# Fitting an Antibody Fv to Thioredoxin

How does one binding surface accommodate greasy side chains, exposed backbone and charges of both signs? This site on a thioredoxin from Eubacteriales presents all three. Its helices carry methionines alongside acidic residues and lysines, while nearby loops offer hydroxyls and peptide groups that must give up water to be buried.

The target sequence is: MIEEIKNSEEFENEIKSNAIVFADFYATWCMPCKMMSGIIDEIAKEHQEVKFIKIDVDQNTELAIKYNVMSIPTMIIFKNGNTSKTFIGVTDKSEIIAEF

The starting Fv is: VH: DVQLQESGPSLVKPSQTLSLTCSVTGDSIEYGFWSWIRKFPGNRLEYMGFVDNEGDSDYNPSLKSRISITRDTSKNQYYLDLNSVTTEDTATYYCANSTMRYWGQGTLVTVSA VL: DIVLTQSPATLSVTPGNSVSLSCRASQSVGDVLHWYQQKSHESPRLLIKYVSHSISGIPSRFSGSGSGTDFTLSINSVETEDFGMYFCQQGLEFPFTFGGGTKLEIK

A model of the two together, with the target as the first chain:
Amino acid sequence: MIEEIKNSEEFENEIKSNAIVFADFYATWCMPCKMMSGIIDEIAKEHQEVKFIKIDVDQNTELAIKYNVMSIPTMIIFKNGNTSKTFIGVTDKSEIIAEF
Amino acid sequence: DVQLQESGPSLVKPSQTLSLTCSVTGDSIEYGFWSWIRKFPGNRLEYMGFVDNEGDSDYNPSLKSRISITRDTSKNQYYLDLNSVTTEDTATYYCANSTMRYWGQGTLVTVSA
Amino acid sequence: DIVLTQSPATLSVTPGNSVSLSCRASQSVGDVLHWYQQKSHESPRLLIKYVSHSISGIPSRFSGSGSGTDFTLSINSVETEDFGMYFCQQGLEFPFTFGGGTKLEIK
Repeated sequence: MIEEIKNSEEFENEIKSNAIVFADFYATWCMPCKMMSGIIDEIAKEHQEVKFIKIDVDQNTELAIKYNVMSIPTMIIFKNGNTSKTFIGVTDKSEIIAEF
Repeated sequence: DVQLQESGPSLVKPSQTLSLTCSVTGDSIEYGFWSWIRKFPGNRLEYMGFVDNEGDSDYNPSLKSRISITRDTSKNQYYLDLNSVTTEDTATYYCANSTMRYWGQGTLVTVSA
Repeated sequence: DIVLTQSPATLSVTPGNSVSLSCRASQSVGDVLHWYQQKSHESPRLLIKYVSHSISGIPSRFSGSGSGTDFTLSINSVETEDFGMYFCQQGLEFPFTFGGGTKLEIK
């Protein structure tokens, strides 16, 4: 349901291939990231028009640097290949859905 | 548009179990984290624990042997059970959602003989 | 447990003046530090998340700053509805903990 991105090439392919992409920048040791993943799972189930991807920042440091990810979780909505909205930290479902 | 509401007894005798229900509307408790927090006389807040999207719970170590947080997704409710209460458990009890942006109104529970 | 120490315990202010409330953590909480307001007979109200990030519906006169162990909530031009209790909360390490609060009252 939520695709793990393994490298920059996969990331760029997803951004270019989908009208709306929701990207979750996380780390496996991050308690707030675990909390947010439960919310993202709900949103993904309800919004199949959006492509959901997740990026482990410890495995993809170049992507984290590129998108200036300084806090985790950081979620970014891309529309037609361009960044549309960035969310810092655990964020309520309604705030995210409003930006689709 | 998420609403949470606590319900349960306002008076509990020492050594009994305090049992509260949080009823949730406007969101599904199947997802995210669902919390219990209490506020003691004197304005001290204590995070008690949560139940997560897998139905697993984690508790403040100060309460670990006495506390249970469970859920019933078919009723969209989650519950607090606190065993062996004393007068030191007198507090206002709140339920709250994952981000702790939405809180119930709180329910005062007094532990008294 | 991470202890959050808030100072001052009570802050008296004339409406229209600006104030700063302090929260100090016993160890680094990174940026996972949140601020709440609680008025009498009400539930806590989330004001600021992750040190400095705004919450929809919260007046812009509330702002936050800090990092690591030292954090500040600022209220520009305090209004009469701002009086009440203010709490900080860390969400980095479980169990999550709250500060002891600062009471903001009219001078």

Binder residues are marked VH or VL and numbered sequentially along each chain, without an antibody numbering scheme; unmarked residues belong to the target. All structures and binding effects here are computed, and none is measured.

## 1. VL Tyr50 to Met

VL Tyr50, in CDR-L2, rests against the target's Gly89. What happens to predicted affinity when it becomes Met?

It rises sharply, and this variant becomes the current lead. The methionine keeps the Gly89 contact and also reaches Ile88. A flexible, nonpolar chain probably follows this surface better than a rigid ring does.

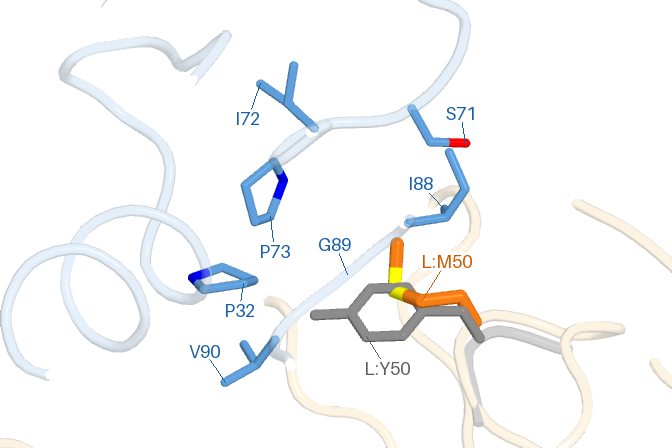
VL Tyr50 to Met near Ile88 and Gly89, with the old side chain gray, the new one orange and target residues blue. The close-ups each come from a single predicted structure, whose polar contacts are dashed; a bond that most other predictions lack is treated as absent in the text.

## 2. VH Tyr31 to Gln and VL Gly91 to Arg

VH Tyr31, in CDR-H1, lies across Asp41, Glu42 and Lys45, hydrogen bonding to the lysine. VL Gly91, in CDR-L3, grazes Pro32. Is the edited Fv predicted to bind less or more avidly than the current lead?

Far less avidly, so both edits are dropped. The glutamine touches Glu42 and hydrogen bonds to Glu46 and Lys93, while the arginine gains nothing. Salt bridges from VH Asp27 to Lys93 and VH Arg101 to Asp92 disappear. Losing these and the ring's packing may outweigh the new bonds, though either edit could be responsible.

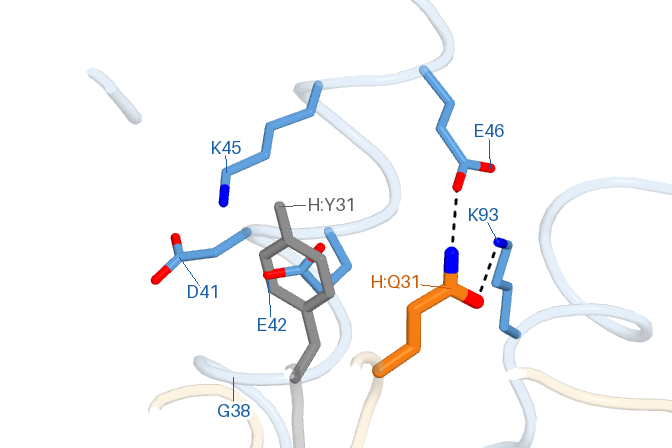
VH Tyr31 to Gln, with Asp41, Glu42, Lys45, Glu46 and Lys93.

## 3. VH Asp52 to Leu and VL Asp31 to Pro

VH Asp52, in CDR-H2, has no lasting target contact, while VL Asp31, in CDR-L1, hydrogen bonds to Ser71. Would you expect these edits to destabilise the complex?

Yes, it is predicted to be much less stable, and the current lead stands. The leucine finds no partner, and the proline sits against Ser71 without the hydrogen bond. That loss is a plausible cause, as is a change in either loop's shape.

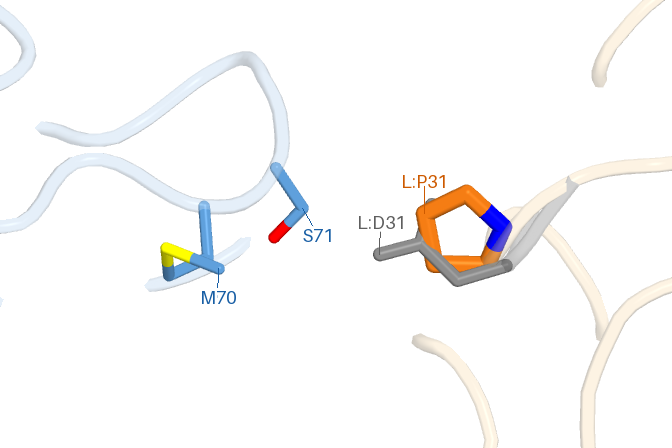
VL Asp31 to Pro beside Met70 and Ser71.

## 4. VH Tyr31 to Trp and VL Glu93 to Thr

VH Tyr31 still covers Asp41, Glu42 and Lys45, and VL Glu93, in CDR-L3, makes no steady contact. Could these edits boost binding?

Yes, predicted binding improves, and both are carried forward. Tryptophan covers the same residues without the hydrogen bond to Lys45, and the threonine stays unengaged. The broader ring may fit well over the carbon portions of those charged side chains, although removing the VL charge could also contribute.

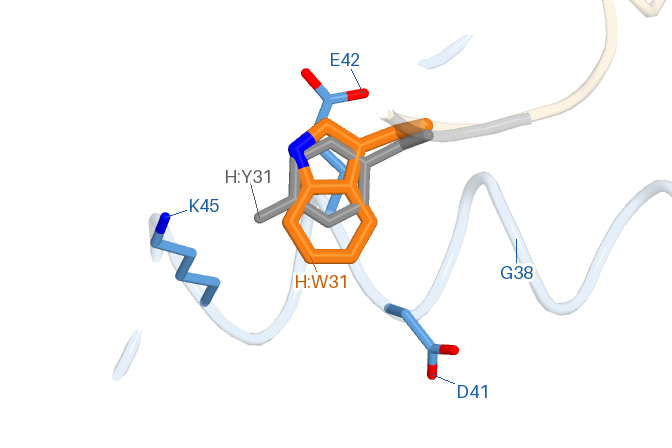
VH Tyr31 to Trp, with Asp41, Glu42 and Lys45.

## 5. VH Phe33 to Thr and VL Leu92 to Pro

VH Phe33, in CDR-H1, presses on Met35, and VL Leu92, in CDR-L3, brushes Met31. How does computed affinity respond to this pair of edits?

It falls steeply, and neither is kept. The threonine still meets Met35, the proline skims Pro32, and VL Phe94 picks up Met31. However, VL Val32 leaves Pro32, and VL Lys49 loses its hydrogen bond to the Ile88 backbone. The cost may therefore extend beyond the edited positions.

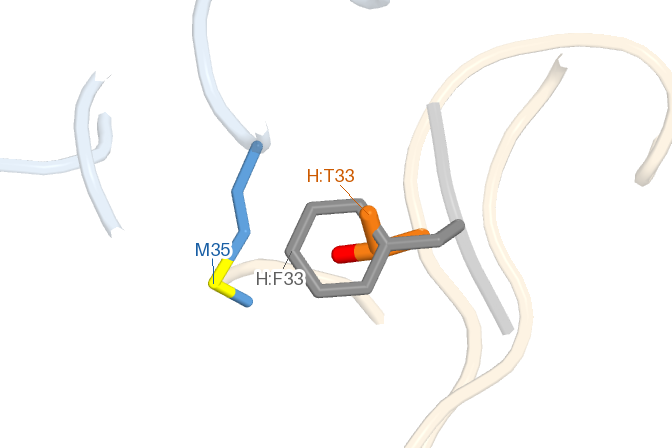
VH Phe33 to Thr next to Met35.

## 6. VH Asn53 to His and VH Glu54 to Asp

In CDR-H2, VH Asn53 only just reaches Gly38 and Asp41, and VH Glu54 has no regular partner on the target. Should this variant bind less or more avidly?

About equally, by prediction, so the current lead is unchanged. The histidine settles against Gly38, while the aspartate remains free. These positions seem peripheral enough to tolerate modest changes.

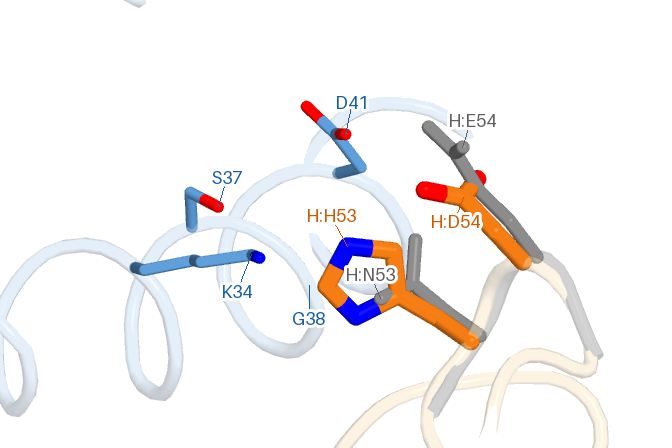
VH Asn53 to His and VH Glu54 to Asp near Gly38 and Asp41.

## 7. VL Leu92 to Ser and VL Phe96 to Trp

Within CDR-L3, VL Leu92 lightly touches Met31, and VL Phe96 lies against Met31 and Met35. Would these edits destabilise the modelled complex?

Yes, it is likely destabilised, and the pair is set aside. The tryptophan meets the same methionines, while the serine has no steady contact. Extra ring bulk apparently buys nothing here, though the loss of leucine could also explain the result.

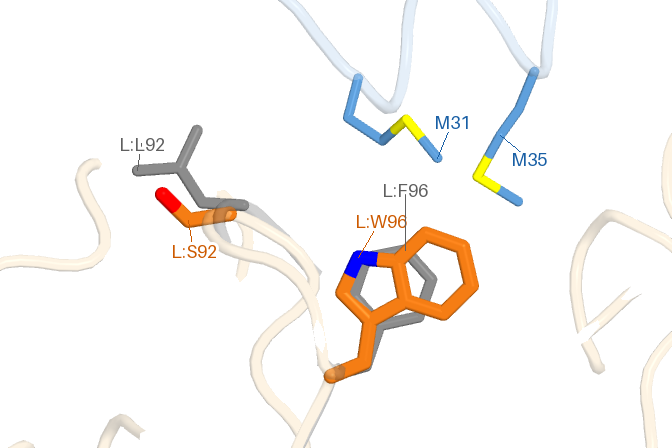
VL Phe96 to Trp and VL Leu92 to Ser, with Met31 and Met35.

## 8. VH Phe33 to Thr

This time VH Phe33, which leans on Met35, changes alone. Could threonine by itself strengthen binding?

No, it is predicted to reduce binding, so phenylalanine stays. Threonine still touches Met35, but probably offers less surface than an aromatic ring, a good partner for methionine's polarisable sulfur. The predicted loss is smaller than in trial 5, suggesting that the proline adds a cost in that pairing.

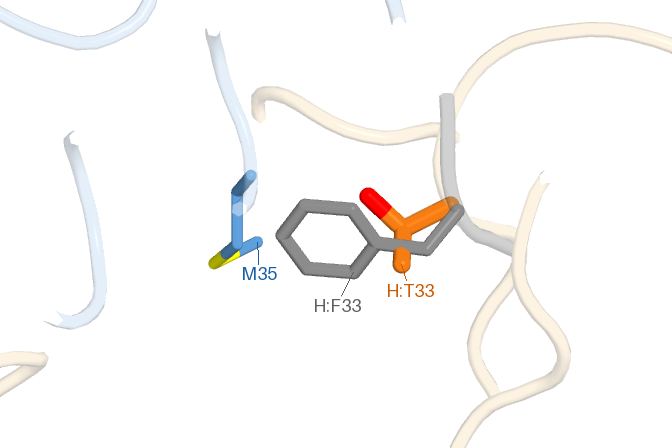
The single edit VH Phe33 to Thr beside Met35.

## 9. VH Asp27 to Pro and VH Thr99 to Val

VH Asp27, in CDR-H1, forms a salt bridge with Lys93 but sits near the like-charged Glu42. VH Thr99, in CDR-H3, nestles against Val90, Thr91 and Asp92, hydrogen bonding to the last. What do these edits do to predicted affinity?

It drops a long way, and both are discarded. The proline has no steady contact, and the valine keeps only packing against Val90 and Asp92. Valine resembles threonine in shape but lacks its hydroxyl, so the lost hydrogen bond and salt bridge probably outweigh any relief from repulsion.

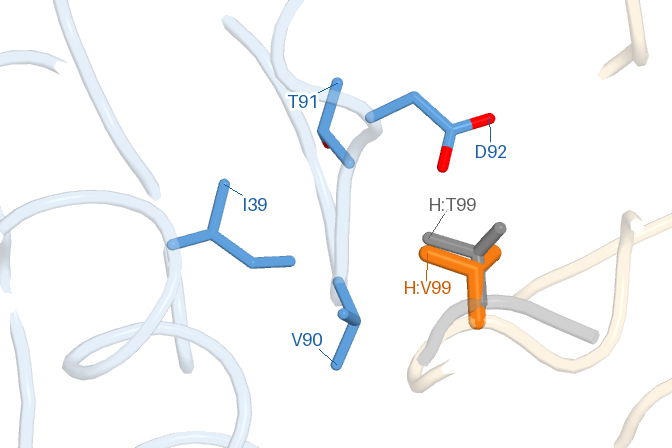
VH Thr99 to Val, with Val90, Thr91 and Asp92.

## 10. VL Val32 to Ala

VL Val32, in CDR-L1, sits against the target's Pro32. Can you tell whether the alanine variant should bind less or more avidly?

Less avidly, the prediction says, and valine is retained. Alanine no longer holds contact with Pro32, which suggests that even this small hydrophobic contact is worth having.

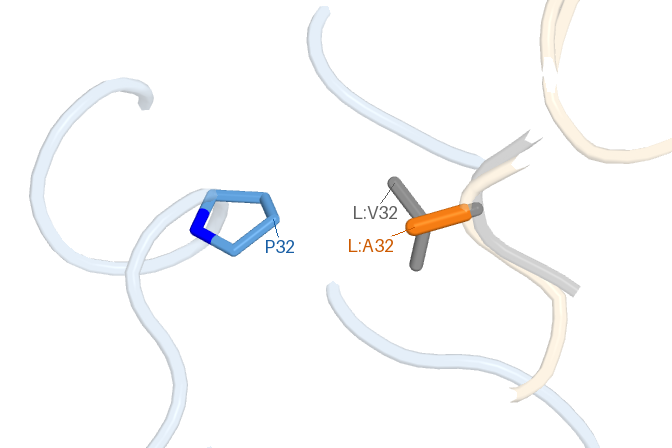
VL Val32 to Ala opposite the target's Pro32.

## 11. VH Ser98 to Thr and VL Leu92 to Pro

VH Ser98, in CDR-H3, touches Ile39, while VL Leu92 grazes Met31. Would you expect this pair to destabilise the complex?

No, the complex is predicted to be stabilised, and both edits join the current lead. The threonine reaches Met35 as well as Ile39, the proline brushes Met31 and Pro32, and VH Phe33 gains contact with Met31. Threonine's extra methyl may fill a nonpolar gap. The proline also appears in the unfavorable pair of trial 5, so its share is uncertain and may depend on context.

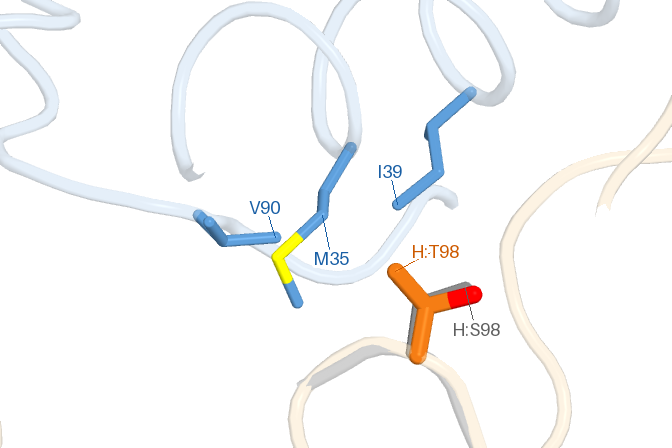
VH Ser98 to Thr among Met35, Ile39 and Val90.

## 12. VH Trp31 to Ser

VH Trp31 spans Asp41, Glu42 and Lys45. Could a small, polar serine boost binding to this charged patch?

No, predicted binding weakens, and tryptophan remains. Serine reaches only Glu42, although VH Gly32 gains a backbone hydrogen bond to Gly38 and VH Asn53 moves against that same residue. Together with trials 2 and 4, this suggests that the patch favors broad aromatic coverage despite its charges.

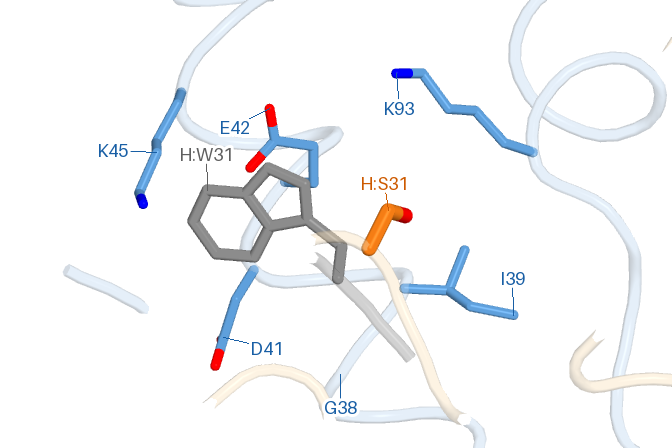
VH Trp31 to Ser, with Gly38, Asp41, Glu42 and Lys45.

## 13. VH Thr98 to Ser and VH Thr99 to Asn

VH Thr98 contacts Met35 and Ile39, while VH Thr99 lies along Val90, Thr91 and Asp92 and hydrogen bonds to the aspartate. Where does computed affinity go when both change?

It falls sharply, so the threonines stay. The serine hardly reaches Met35 and Ile39. The asparagine bonds to Asp92 but packs only against Val90. VH Asn97 loses its own bond to Asp92, while VH Arg101 gains a salt bridge there. That charge pair apparently cannot make up for a looser fit of CDR-H3.

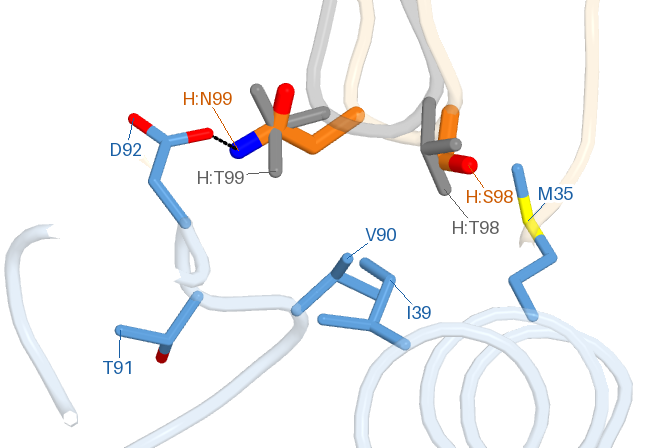
VH Thr98 to Ser and VH Thr99 to Asn, with Met35, Ile39, Val90 and Asp92.

## 14. VH Asp27 to Arg and VH Asn97 to Val

VH Asp27 pairs with Lys93 close to Glu42, and VH Asn97, in CDR-H3, hydrogen bonds to Asp92. Will the modelled variant bind less or more avidly?

Much less avidly in the prediction, and it is not kept. The arginine forms a salt bridge with Asp92, but the valine disengages. VH Thr99 also loses its Asp92 bond and its hold on Val90 and Thr91. Either edit might upset this network, the arginine by competing for Asp92 or the valine by removing a hydrogen-bond donor.

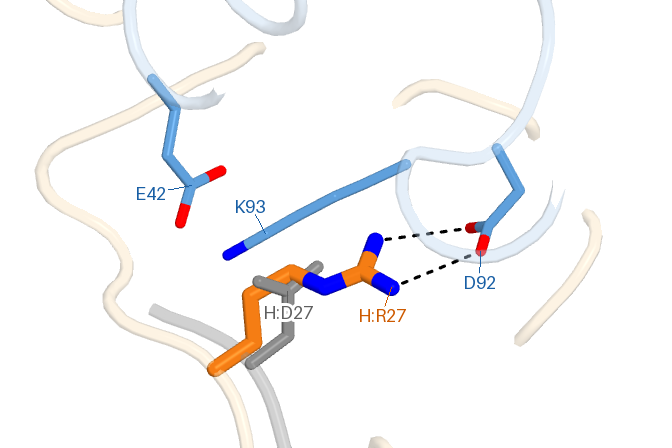
VH Asp27 to Arg near Glu42, Asp92 and Lys93.

## 15. VH Gly32 to Leu and VL Pro92 to Leu

VH Gly32, in CDR-H1, skims Gly38, and VL Pro92 makes glancing contact with Met31 and Pro32. Could leucines at both positions enhance binding?

No, they are predicted to reduce it greatly, and the current lead holds. VH Leu32 reaches Ile39, but VL Leu92 has no steady contact. Meanwhile VH Phe33 leaves Met31, and VL Val32 leaves Pro32. Bulk in place of glycine may shift the Fv on the helix, though the two edits are not separated.

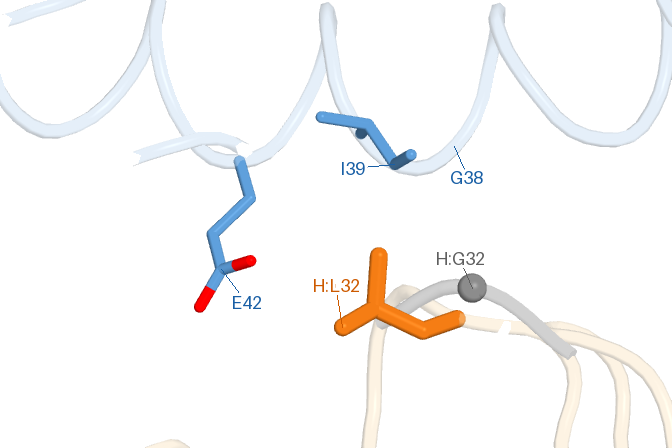
VH Gly32 to Leu beside Gly38, Ile39 and Glu42.

## 16. VH Gly32 to Asp and VH Phe33 to Ile

VH Gly32 lies just within reach of Gly38, and VH Phe33 now covers Met31, Lys34 and Met35. Would you expect these edits to make the complex less stable?

Yes, computed stability falls greatly, and neither is adopted. The aspartate lands near the like-charged Asp92, and the isoleucine retains only Met35. VH Trp31 trades Asp41 and Lys45 for Lys93. Repulsion and lost aromatic packing probably outweigh the new contacts of VH Phe50 with Met35 and VH Asn53 with the Gly38 backbone.

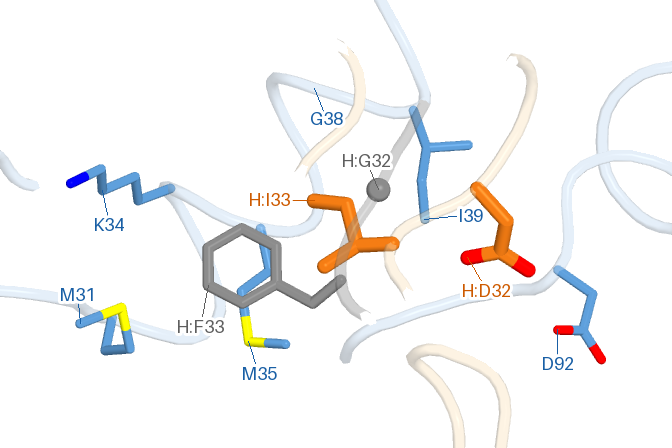
VH Gly32 to Asp and VH Phe33 to Ile, with Met31, Lys34, Met35 and Asp92.

## 17. VL Lys49 to Leu

VL Lys49, a framework residue, hydrogen bonds to Thr91 and to the backbone of Ile88 and Val90. What happens to predicted affinity when leucine is introduced?

It falls heavily, and lysine is retained. No reliable bound arrangement emerges for this variant, so its contacts are unknown. A leucine side chain cannot donate hydrogen bonds, which makes the loss of a polar anchor the likely explanation.

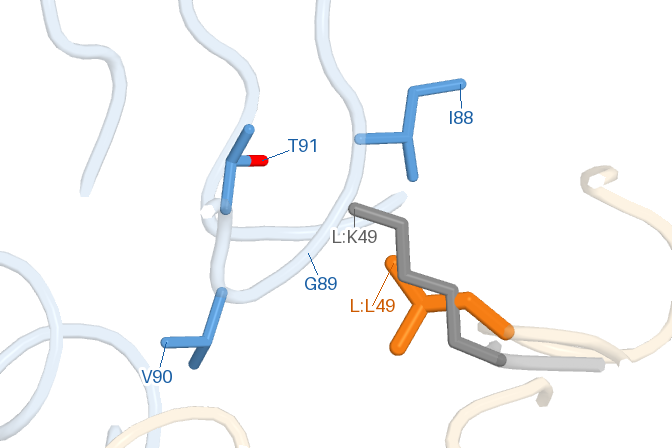
VL Lys49 to Leu, with Ile88, Gly89, Val90 and Thr91.

## What the predictions favor

The best design is the current lead from trial 11, carrying VH Tyr31 to Trp, VH Ser98 to Thr, VL Tyr50 to Met, VL Leu92 to Pro and VL Glu93 to Thr. It is predicted to bind far better than the starting Fv, and its interface is modelled with confidence.

Its sequence is: VH: DVQLQESGPSLVKPSQTLSLTCSVTGDSIEWGFWSWIRKFPGNRLEYMGFVDNEGDSDYNPSLKSRISITRDTSKNQYYLDLNSVTTEDTATYYCANTTMRYWGQGTLVTVSA VL: DIVLTQSPATLSVTPGNSVSLSCRASQSVGDVLHWYQQKSHESPRLLIKMVSHSISGIPSRFSGSGSGTDFTLSINSVETEDFGMYFCQQGPTFPFTFGGGTKLEIK

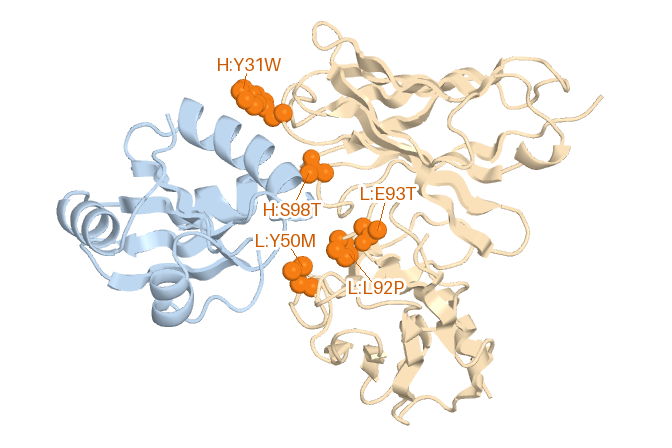
The final complex, with thioredoxin pale blue, the Fv pale orange and side chains that differ from the start as orange spheres.

Over the target's helices, the predictions favor well-fitted nonpolar surface. Single edits support a large aromatic at VH 31 across Asp41, Glu42 and Lys45, phenylalanine at VH 33 against Met35, and valine at VL 32 against Pro32. VH Phe50, VL Phe96 and VH Thr98 complete the cover over Met31, Met35 and Ile39, although their individual contributions are not isolated.

From Ile88 to Lys93, they favor a flexible methionine at VL 50 alongside precisely placed polar groups. VL Lys49 bonds to the target's backbone, VH Asn97 and VH Thr99 bond to Asp92, and VH Asp27 pairs with Lys93. On another loop, VL Asp31 bonds to Ser71. Among these polar residues, only the lysine is tested alone.

The predictions disfavor shrinking the packing residues or replacing polar anchors with nonpolar ones. With the caution due to paired edits, they also disfavor bulk or negative charge at VH 32, and new hydrogen bonds or salt bridges that come at the expense of established contacts.